Designing a minibinder against a HEPN domain

An arginine one residue from the end of the target chain marks the edge of this site, on a loop beside a helical surface of aromatic and charged side chains. The target is a HEPN domain-containing protein from Alphaproteobacteria, possibly a single domain of it, and the binder is a helical minibinder of 84 residues. Every structure here, and every effect on binding, comes from computer prediction rather than measurement.

Target sequence: MAEAYNQSALRHYFDSEKLADLGRFDNAGHLIGFAAECALKHAFAIMEPVNSPRVHLPDLANALLKHVKSRNSQETALRNLLAQTKGGFFDDWRVAARYEIDGLVDQATYRKWRGLAQRAIGAAGLRP

Starting binder: SAEEIAREKARQMIEDAGGELKVPGLNDEQLVERLVELALERYAEKKAEDPGAPSSDEELRRFILMEVMYVNPEVIAEAEKEAA

Structure prediction before any mutation:
């Protein structure tokens, strides 16, 4: 389970970069949100023996915050990312956006989300 | 080269963070070089464990990018506070 989230997070991350290089920010933005979700689900699976809640971002970040205890540097970094990110952690991202018209996500929004996903991948301890 | 790839990724991570990715005592350029150093140490360890990988330029790029993200400066900063 944790290994599957690790591989899935990285796949979504790198695929999102390829789409962004082509200027396809709507789908790149969608995939980058899934990369962040996989990172958080990985952290959840490590911290709670029971599987994470079946919710998407942004709610997933709020659910994880209730379980992060800051017992080490990894957990503290994760808590700070989820709780103290200016503008919120993926607060403007929606899973239902995949049904929306083109042009809703621009490069600046994608780069903001990519930065959050990168930080989540590192803070969630995805590396086996 | 692995070093060039790591440096470009580290710089991009800091830019994307918009000023939120900080380690006390390091300016941005120093942080880039610290991330590169740590990522290359991880690459060398992995290369020693599996000399046949990475087997392509794309696999090398992906591996280095992963290691830079995993070295995460926020975790480093918190670990240094705990050691103090």
């Amino acid at each position: 389970m944790a290994e599957a989230y690790n591989q899935s997070a990285l796949r979504h991350y790198f695929d999102s970069e390829k789409l962004a290089d082509l200027g396809r920010f709507d789908n790149a933005g969608h995939l980058i949100g899934f990369a962040a979700e996989c990172a958080l689900k990985h952290a959840f699976a490590i911290m709670e023996p029971v599987n994470s809640p079946r919710v998407h971002l942004p709610d997933l970040a709020n659910a994880l915050l209730k379980h992060v205890k800051s017992r080490n540097s990894q957990e503290t970094a994760l808590r700070n990312l989820l709780a103290q990110t200016k503008g919120g952690f993926f607060d403007d991202w929606r899973v239902a956006a995949r049904y929306e018209i083109d042009g809703l996500v621009d490069q600046a929004t994608y780069r903001k989300w990519r930065g959050l996903a990168q930080r989540a991948i590192g803070a969630a301890g995805l590396r086996p | 080269s692995a070093e060039e790839i790591a440096r470009e990724k580290a710089r991009q991570m800091i830019e994307d963070a918009g000023g939120e990715l900080k380690v006390p005592g390091l300016n941005d350029e120093q942080l880039v070089e610290r991330l590169v150093e740590l990522a290359l140490e991880r690459y060398a360890e992995k290369k020693a464990e599996d000399p046949g990988a990475p087997s392509s330029d794309e696999e090398l790029r992906r591996f280095i990018l992963m290691e830079v993200m995993y070295v995460n400066p926020e975790v480093i900063a918190e670990a240094e506070k705990e050691a103090a």

The binder meets the target mainly through helices 1 and 3. Each round mutates the parent sequence, meaning the best design so far, and compares the variant with it. Mutations always refer to the binder.

Round 1. D16F, in helix 1, makes predicted binding weaker. In the parent, D16 forms salt bridges with the target's R111 and R114 and rests against G115. Phenylalanine removes the charge and puts a large ring where the target helix comes close. The variant has no reliable docked position, so either change could be responsible. D16 stays.

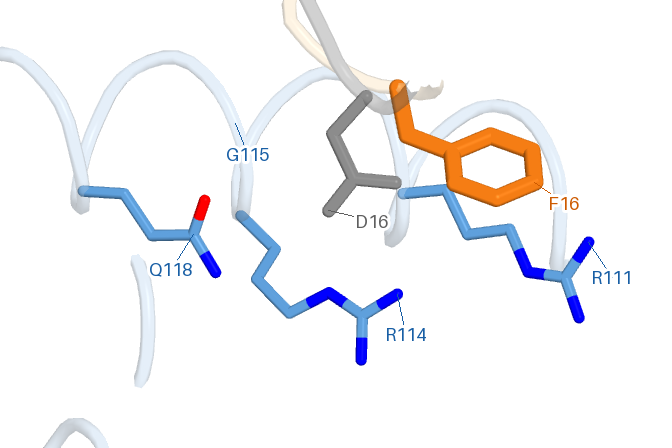
D16F near the target's R111, R114, G115 and Q118, with the old side chain gray, the new one orange and target residues blue. Here and below, any dashes link polar atoms that lie close in one sampled model; the text follows the consensus of the predictions, so the two can differ.

Round 2. With M13L, also in helix 1, computed binding goes up. Methionine and leucine both only graze the target's Q118. Elsewhere, binder E78 gains a hydrogen bond to target N80, while binder R61 loses its salt bridge with target E17. The local contacts do not explain the gain, though the less flexible leucine may help settle the binder's own core. M13L joins the parent sequence.

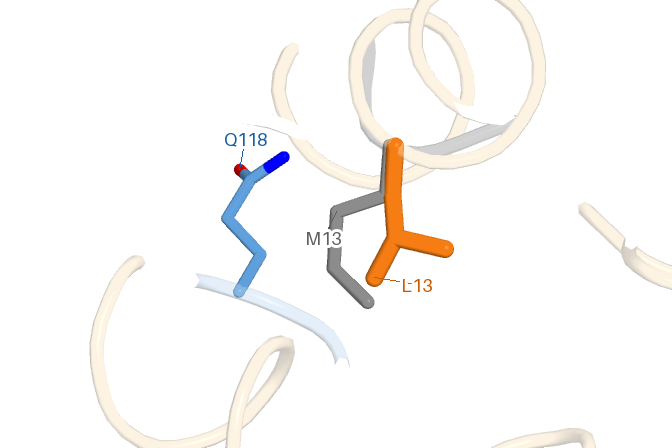
M13L beside the target's Q118.

Round 3. E74A, in helix 3, ranks lower. The glutamate pairs with the target's R119, whereas alanine merely brushes target S73 and A77. Nearby, binder N72 loses its hydrogen bond to the R119 backbone, and binder E78 loses hold of target T76 and N80. New packing of binder Y70 on target G125 apparently cannot offset this loosening, and E74 is kept.

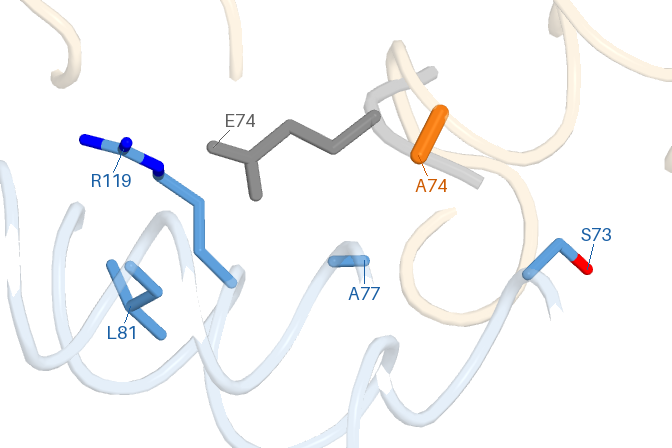
E74A with the target's S73, A77, L81 and R119.

Round 4. After M69F, the modelled interaction gets much weaker. M69 sits on helix 3 in the middle of the interface, packed against the target's Y13, F14, Q118 and I121. With phenylalanine, the binder finds no dependable placement. A flexible methionine can probably bend to fit among these side chains where a rigid ring cannot. The parent is unchanged.

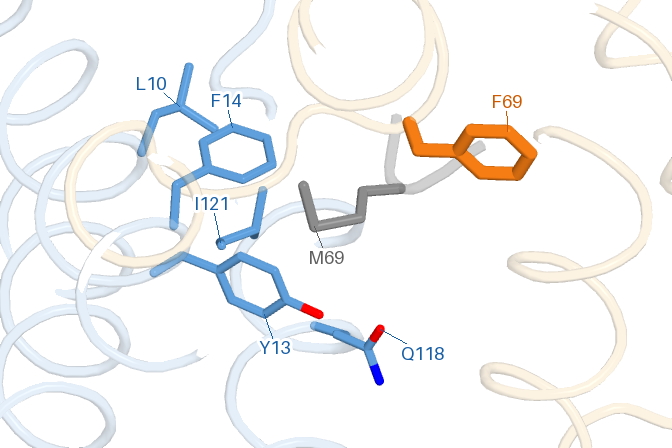
M69F, overlaid on the parent's pose, among the target's L10, Y13, F14, Q118 and I121.

Round 5. E67D sends computed binding down. E67, on helix 3, forms a salt bridge with the target's R127, the arginine near the chain end. Aspartate has the same charge but is one methylene shorter, and it makes no lasting contact. The salt bridge between binder E20 and target R119 also disappears. Reach seems to matter as well as charge, and E67 remains.

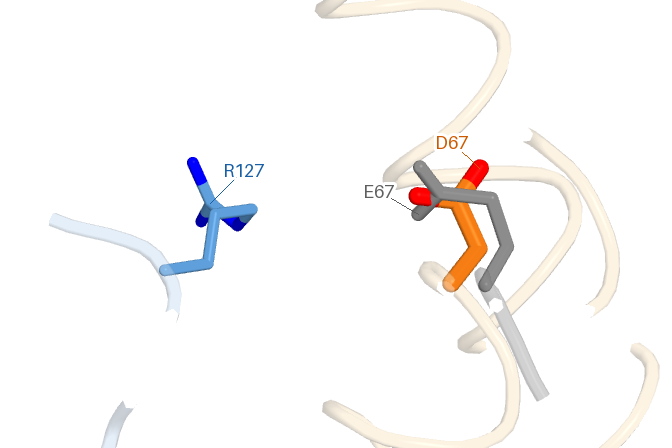
E67D and the target's R127.

Round 6. For M66F, in helix 3, predicted binding is weaker. Methionine lies against the target's L10 and F14. Phenylalanine keeps L10 and reaches I121 and P128, but gives up F14. Binder L65 picks up target Y13, while binder K9 loses its hydrogen bond to Y13 and binder Y70 leaves target L126. The ring suits the patch chemically, but its bulk may disturb the surrounding fit. It is not adopted.

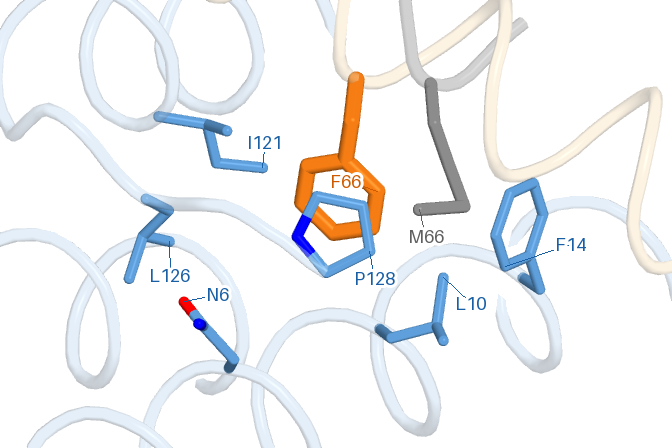
M66F with the target's N6, L10, F14, I121, L126 and P128.

Round 7. E20Y and E82H together rank lower. E20, in the loop after helix 1, has a salt bridge with the target's R119 and a hydrogen bond to the K86 backbone. Tyrosine replaces these with packing on target Q84 and R119. On helix 3, E82 hydrogen bonds to the backbone of target S73, while histidine finds no regular partner. Both mutations give up polar contacts, so neither can be singled out, and both are dropped.

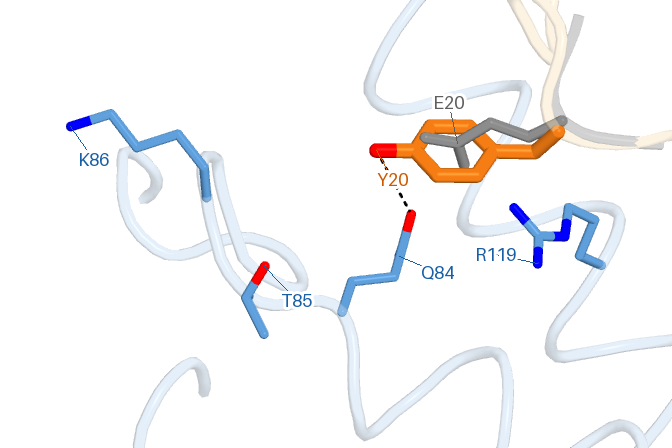
E20Y near the target's Q84, T85, K86 and R119.

Round 8. With N72L, in helix 3, the modelled interaction gets stronger. Asparagine hydrogen bonds to the backbone of the target's R119 and packs on G122, whereas leucine only skims R119. The whole binder shifts, bringing its L65 onto target Y13 and its M66 onto target P128. Binder K9 and Q12 lose hydrogen bonds, and the E20 salt bridge breaks. The benefit plausibly comes from this new seating, with more nonpolar packing along helix 3. N72L is carried forward.

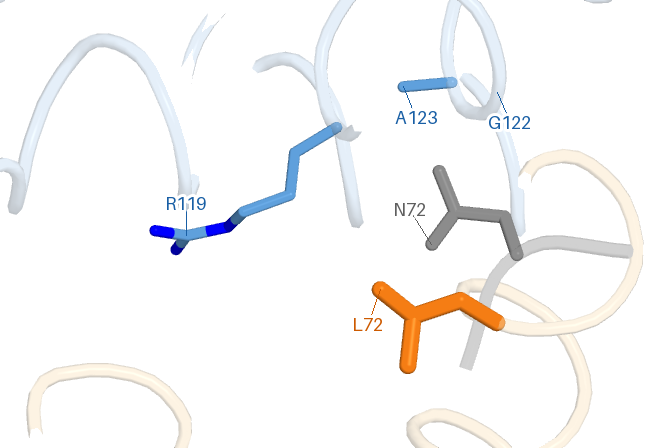
N72L with the target's R119, G122 and A123.

Round 9. Y70R leaves computed binding about level. On helix 3, the tyrosine lies over the target's G125 and R127. Arginine still packs on R127 but places a positive charge beside it, and binder E67 loses its salt bridge there. Meanwhile, binder M66 gains contact with target I121, L126 and R127, and binder R42 no longer sits near R127. These changes may cancel, and the parent keeps Y70.

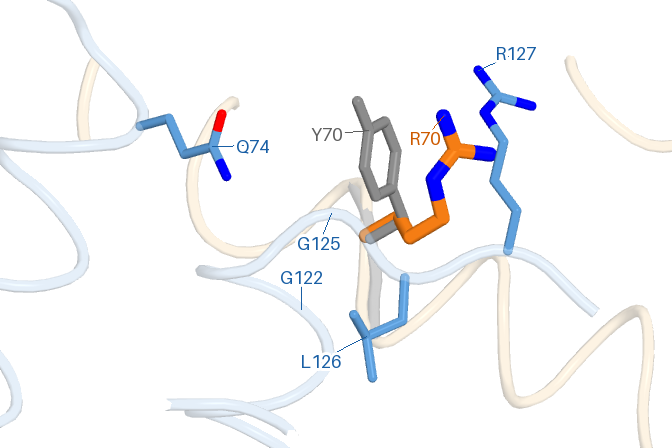
Y70R beside the target's Q74, G122, G125, L126 and R127.

Round 10. E20R combined with E67F ranks far lower. In the parent, loop residue E20 rests on the target's K86 and E67 pairs with R127. The variant cannot be placed with confidence. It removes acids facing a basic surface and adds a positive charge, a likely mismatch. Round 5 suggests that losing E67 is costly, but the share of each mutation is unknown. Neither is kept.

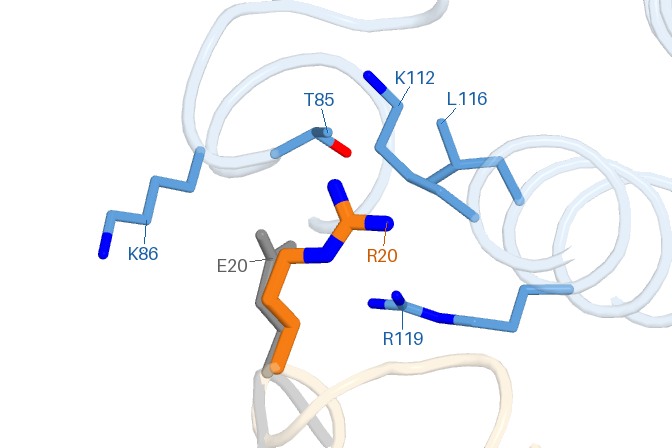
E20R, overlaid on the parent's pose, near the target's T85, K86, K112, L116 and R119.

Round 11. K22T makes no appreciable difference to predicted binding. Position 22 lies in the loop after helix 1, and neither lysine nor threonine contacts the target consistently. That fits a position outside the interface. The parent retains K22.

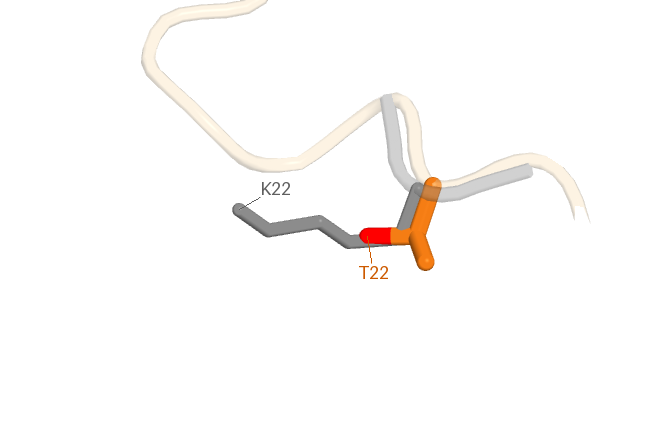
K22T, with no target residue close enough to be drawn.

Round 12. With L65N, in helix 3, the design ranks about the same. Leucine packs on the target's Y13, and asparagine on F14 instead. Binder K9 gains hydrogen bonds to target Y13 and Q118, and binder Q12 to Q118. In exchange, binder M66 leaves target P128 and binder P73 leaves target A77. Polar contacts seem to compensate for lost packing, and L65 stays.

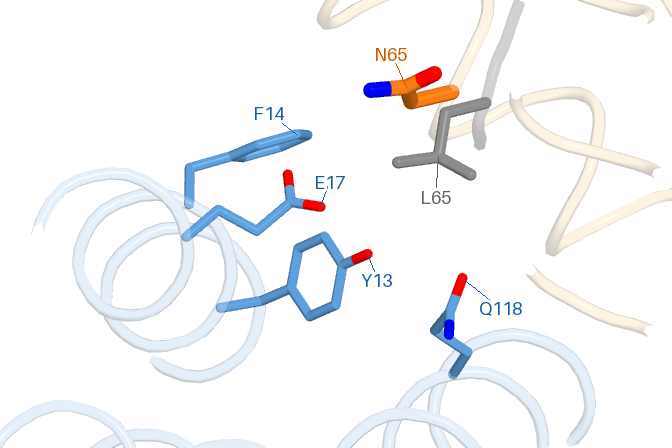
L65N with the target's Y13, F14, E17 and Q118.

Round 13. On making A17Y, computed binding goes down sharply. This alanine in helix 1 is only just in contact with the target's R119, and the tyrosine variant has no well-defined binding position. Light contact need not mean spare room: the ring may crowd the target or the binder's own fold. Alanine is retained.

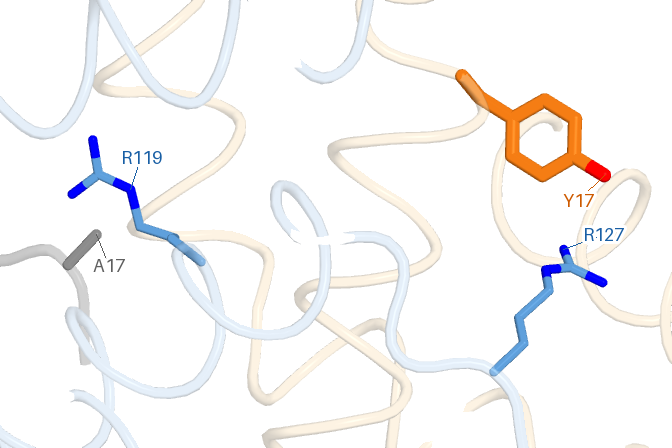
A17Y, overlaid on the parent's pose, with the target's R119 and R127.

Round 14. E20D and M66I together make predicted binding stronger. In the loop, aspartate gives up the contact with target K86 and lightly touches R119. On helix 3, isoleucine keeps methionine's packing on target L10, F14 and P128 and adds R127. Binder F63 also reaches P128, and binder P73 settles on target S73 and Q74. Broader packing along helix 3 is a plausible cause, but neither mutation is tested alone. Both enter the parent sequence.

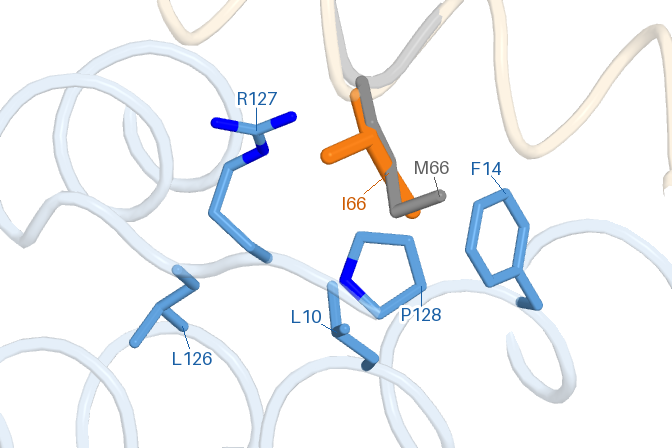
M66I against the target's L10, F14, L126, R127 and P128.

Round 15. A77E, in helix 3, makes the modelled interaction much weaker. The binder's alanine scarcely meets target S73, while glutamate packs against it and forms a hydrogen bond. Binder Y70 gains target I121, G122 and L126, but binder F63 and I66 both lose target P128, and binder P73 loses S73. The longer, charged side chain may lever the helix out of its seat, at a cost the hydrogen bond cannot repay. The parent keeps alanine.

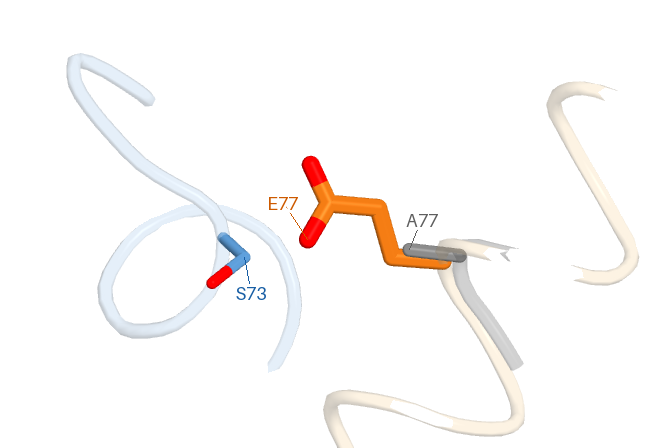
A77E beside the target's S73.

Round 16. L13P with L72V ranks lower. Proline packs on the target's Q118 more closely than leucine does, while valine loses the faint contact with R119. Binder F63 and I66 again come off target P128, and binder Y70 leaves G125. Proline tends to disrupt helices, and valine favors them less than leucine, so either could contribute. Both leucines remain.

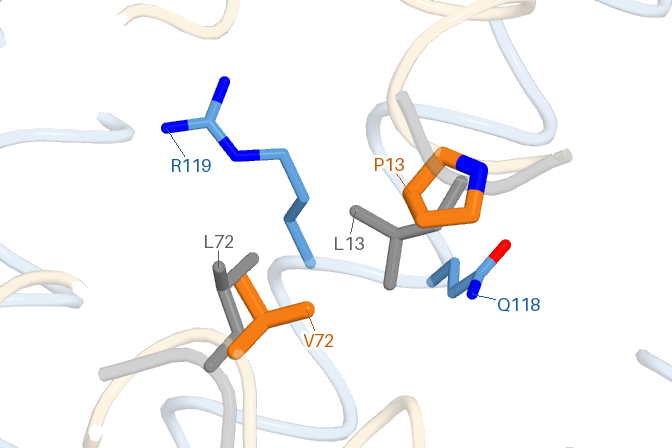
L13P and L72V with the target's Q118 and R119.

Round 17. L13M restores the original residue, and computed binding goes down. Methionine now packs on the target's Q118. Binder K9 and Q12 recover hydrogen bonds to target Y13 and Q118, and binder R61 its salt bridge with target E17, while binder L65 loses Y13. The added contacts do not account for the result, but it agrees with round 2: leucine is preferred in both backgrounds. L13 stays.

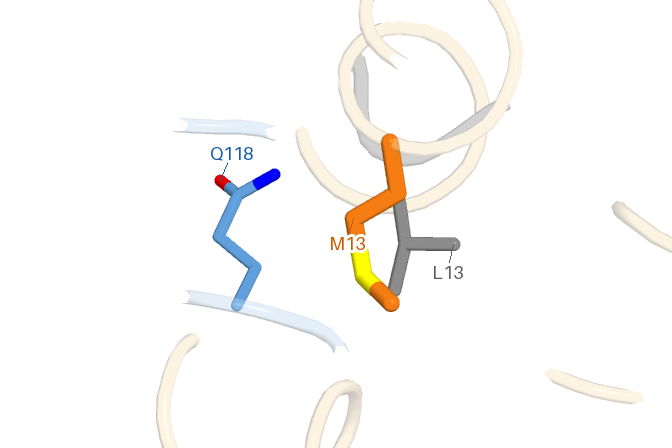
L13M next to the target's Q118.

Round 18. For L21V, in the loop after helix 1, predicted binding is weaker. Valine packs on the target's R119, which leucine only brushes, and binder Y70 gains packing and a backbone hydrogen bond at target L126. However, binder F63 and I66 lose target P128, and binder P73 loses target S73. The same losses occur in round 15, suggesting that this packing matters more than the new contacts. The mutation is discarded.

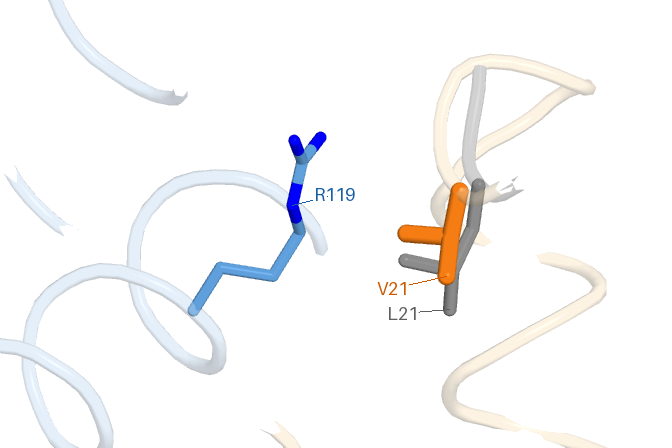
L21V beside the target's R119.

The best design overall comes from round 14 and carries M13L, E20D, M66I and N72L. It ranks far higher than the starting binder, and its interface is predicted with confidence.

Final binder: SAEEIAREKARQLIEDAGGDLKVPGLNDEQLVERLVELALERYAEKKAEDPGAPSSDEELRRFILIEVMYVLPEVIAEAEKEAA

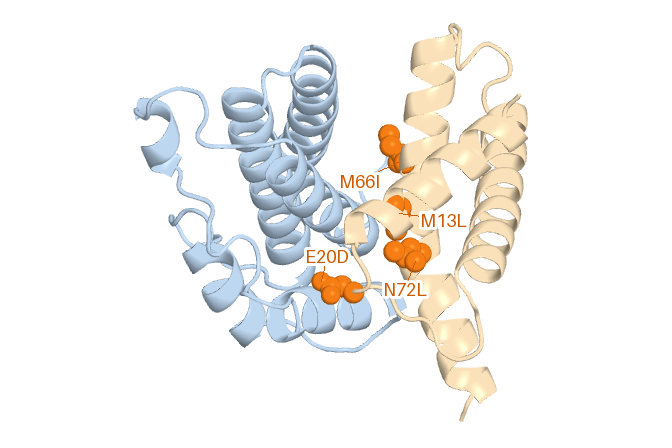
The final complex, with the target pale blue, the binder pale orange and the side chains that differ from the start as orange spheres.

Against this target, the predictions favor a nonpolar stripe on helix 3 with acids around it. Binder M69 supplies a flexible side chain against target Q118 and I121. Binder I66 covers target L10, F14, R127 and P128, supported by F63 on P128, and aliphatic residues fare better than phenylalanine at both 66 and 69. Binder L65 and Y70 extend the stripe, though they tolerate asparagine and arginine respectively, and P73 meets target S73, Q74 and A77.

The target's arginines are best met with negative charge: binder E15 and D16 at R111, D16 also at R114, and the full reach of glutamate at position 67 for R127. Binder E58 similarly pairs with target K18. Glutamate is preferred to alanine at 74, and leucine is favored at 13, 21 and 72 despite little direct contact.

The predictions argue against aromatic rings at binder positions 16, 17, 66 and 69, against glutamate in place of the small alanine at 77, and against removing acids that face the basic surface. They also discourage gaining a local contact at the expense of helix 3's packing on the target's P128.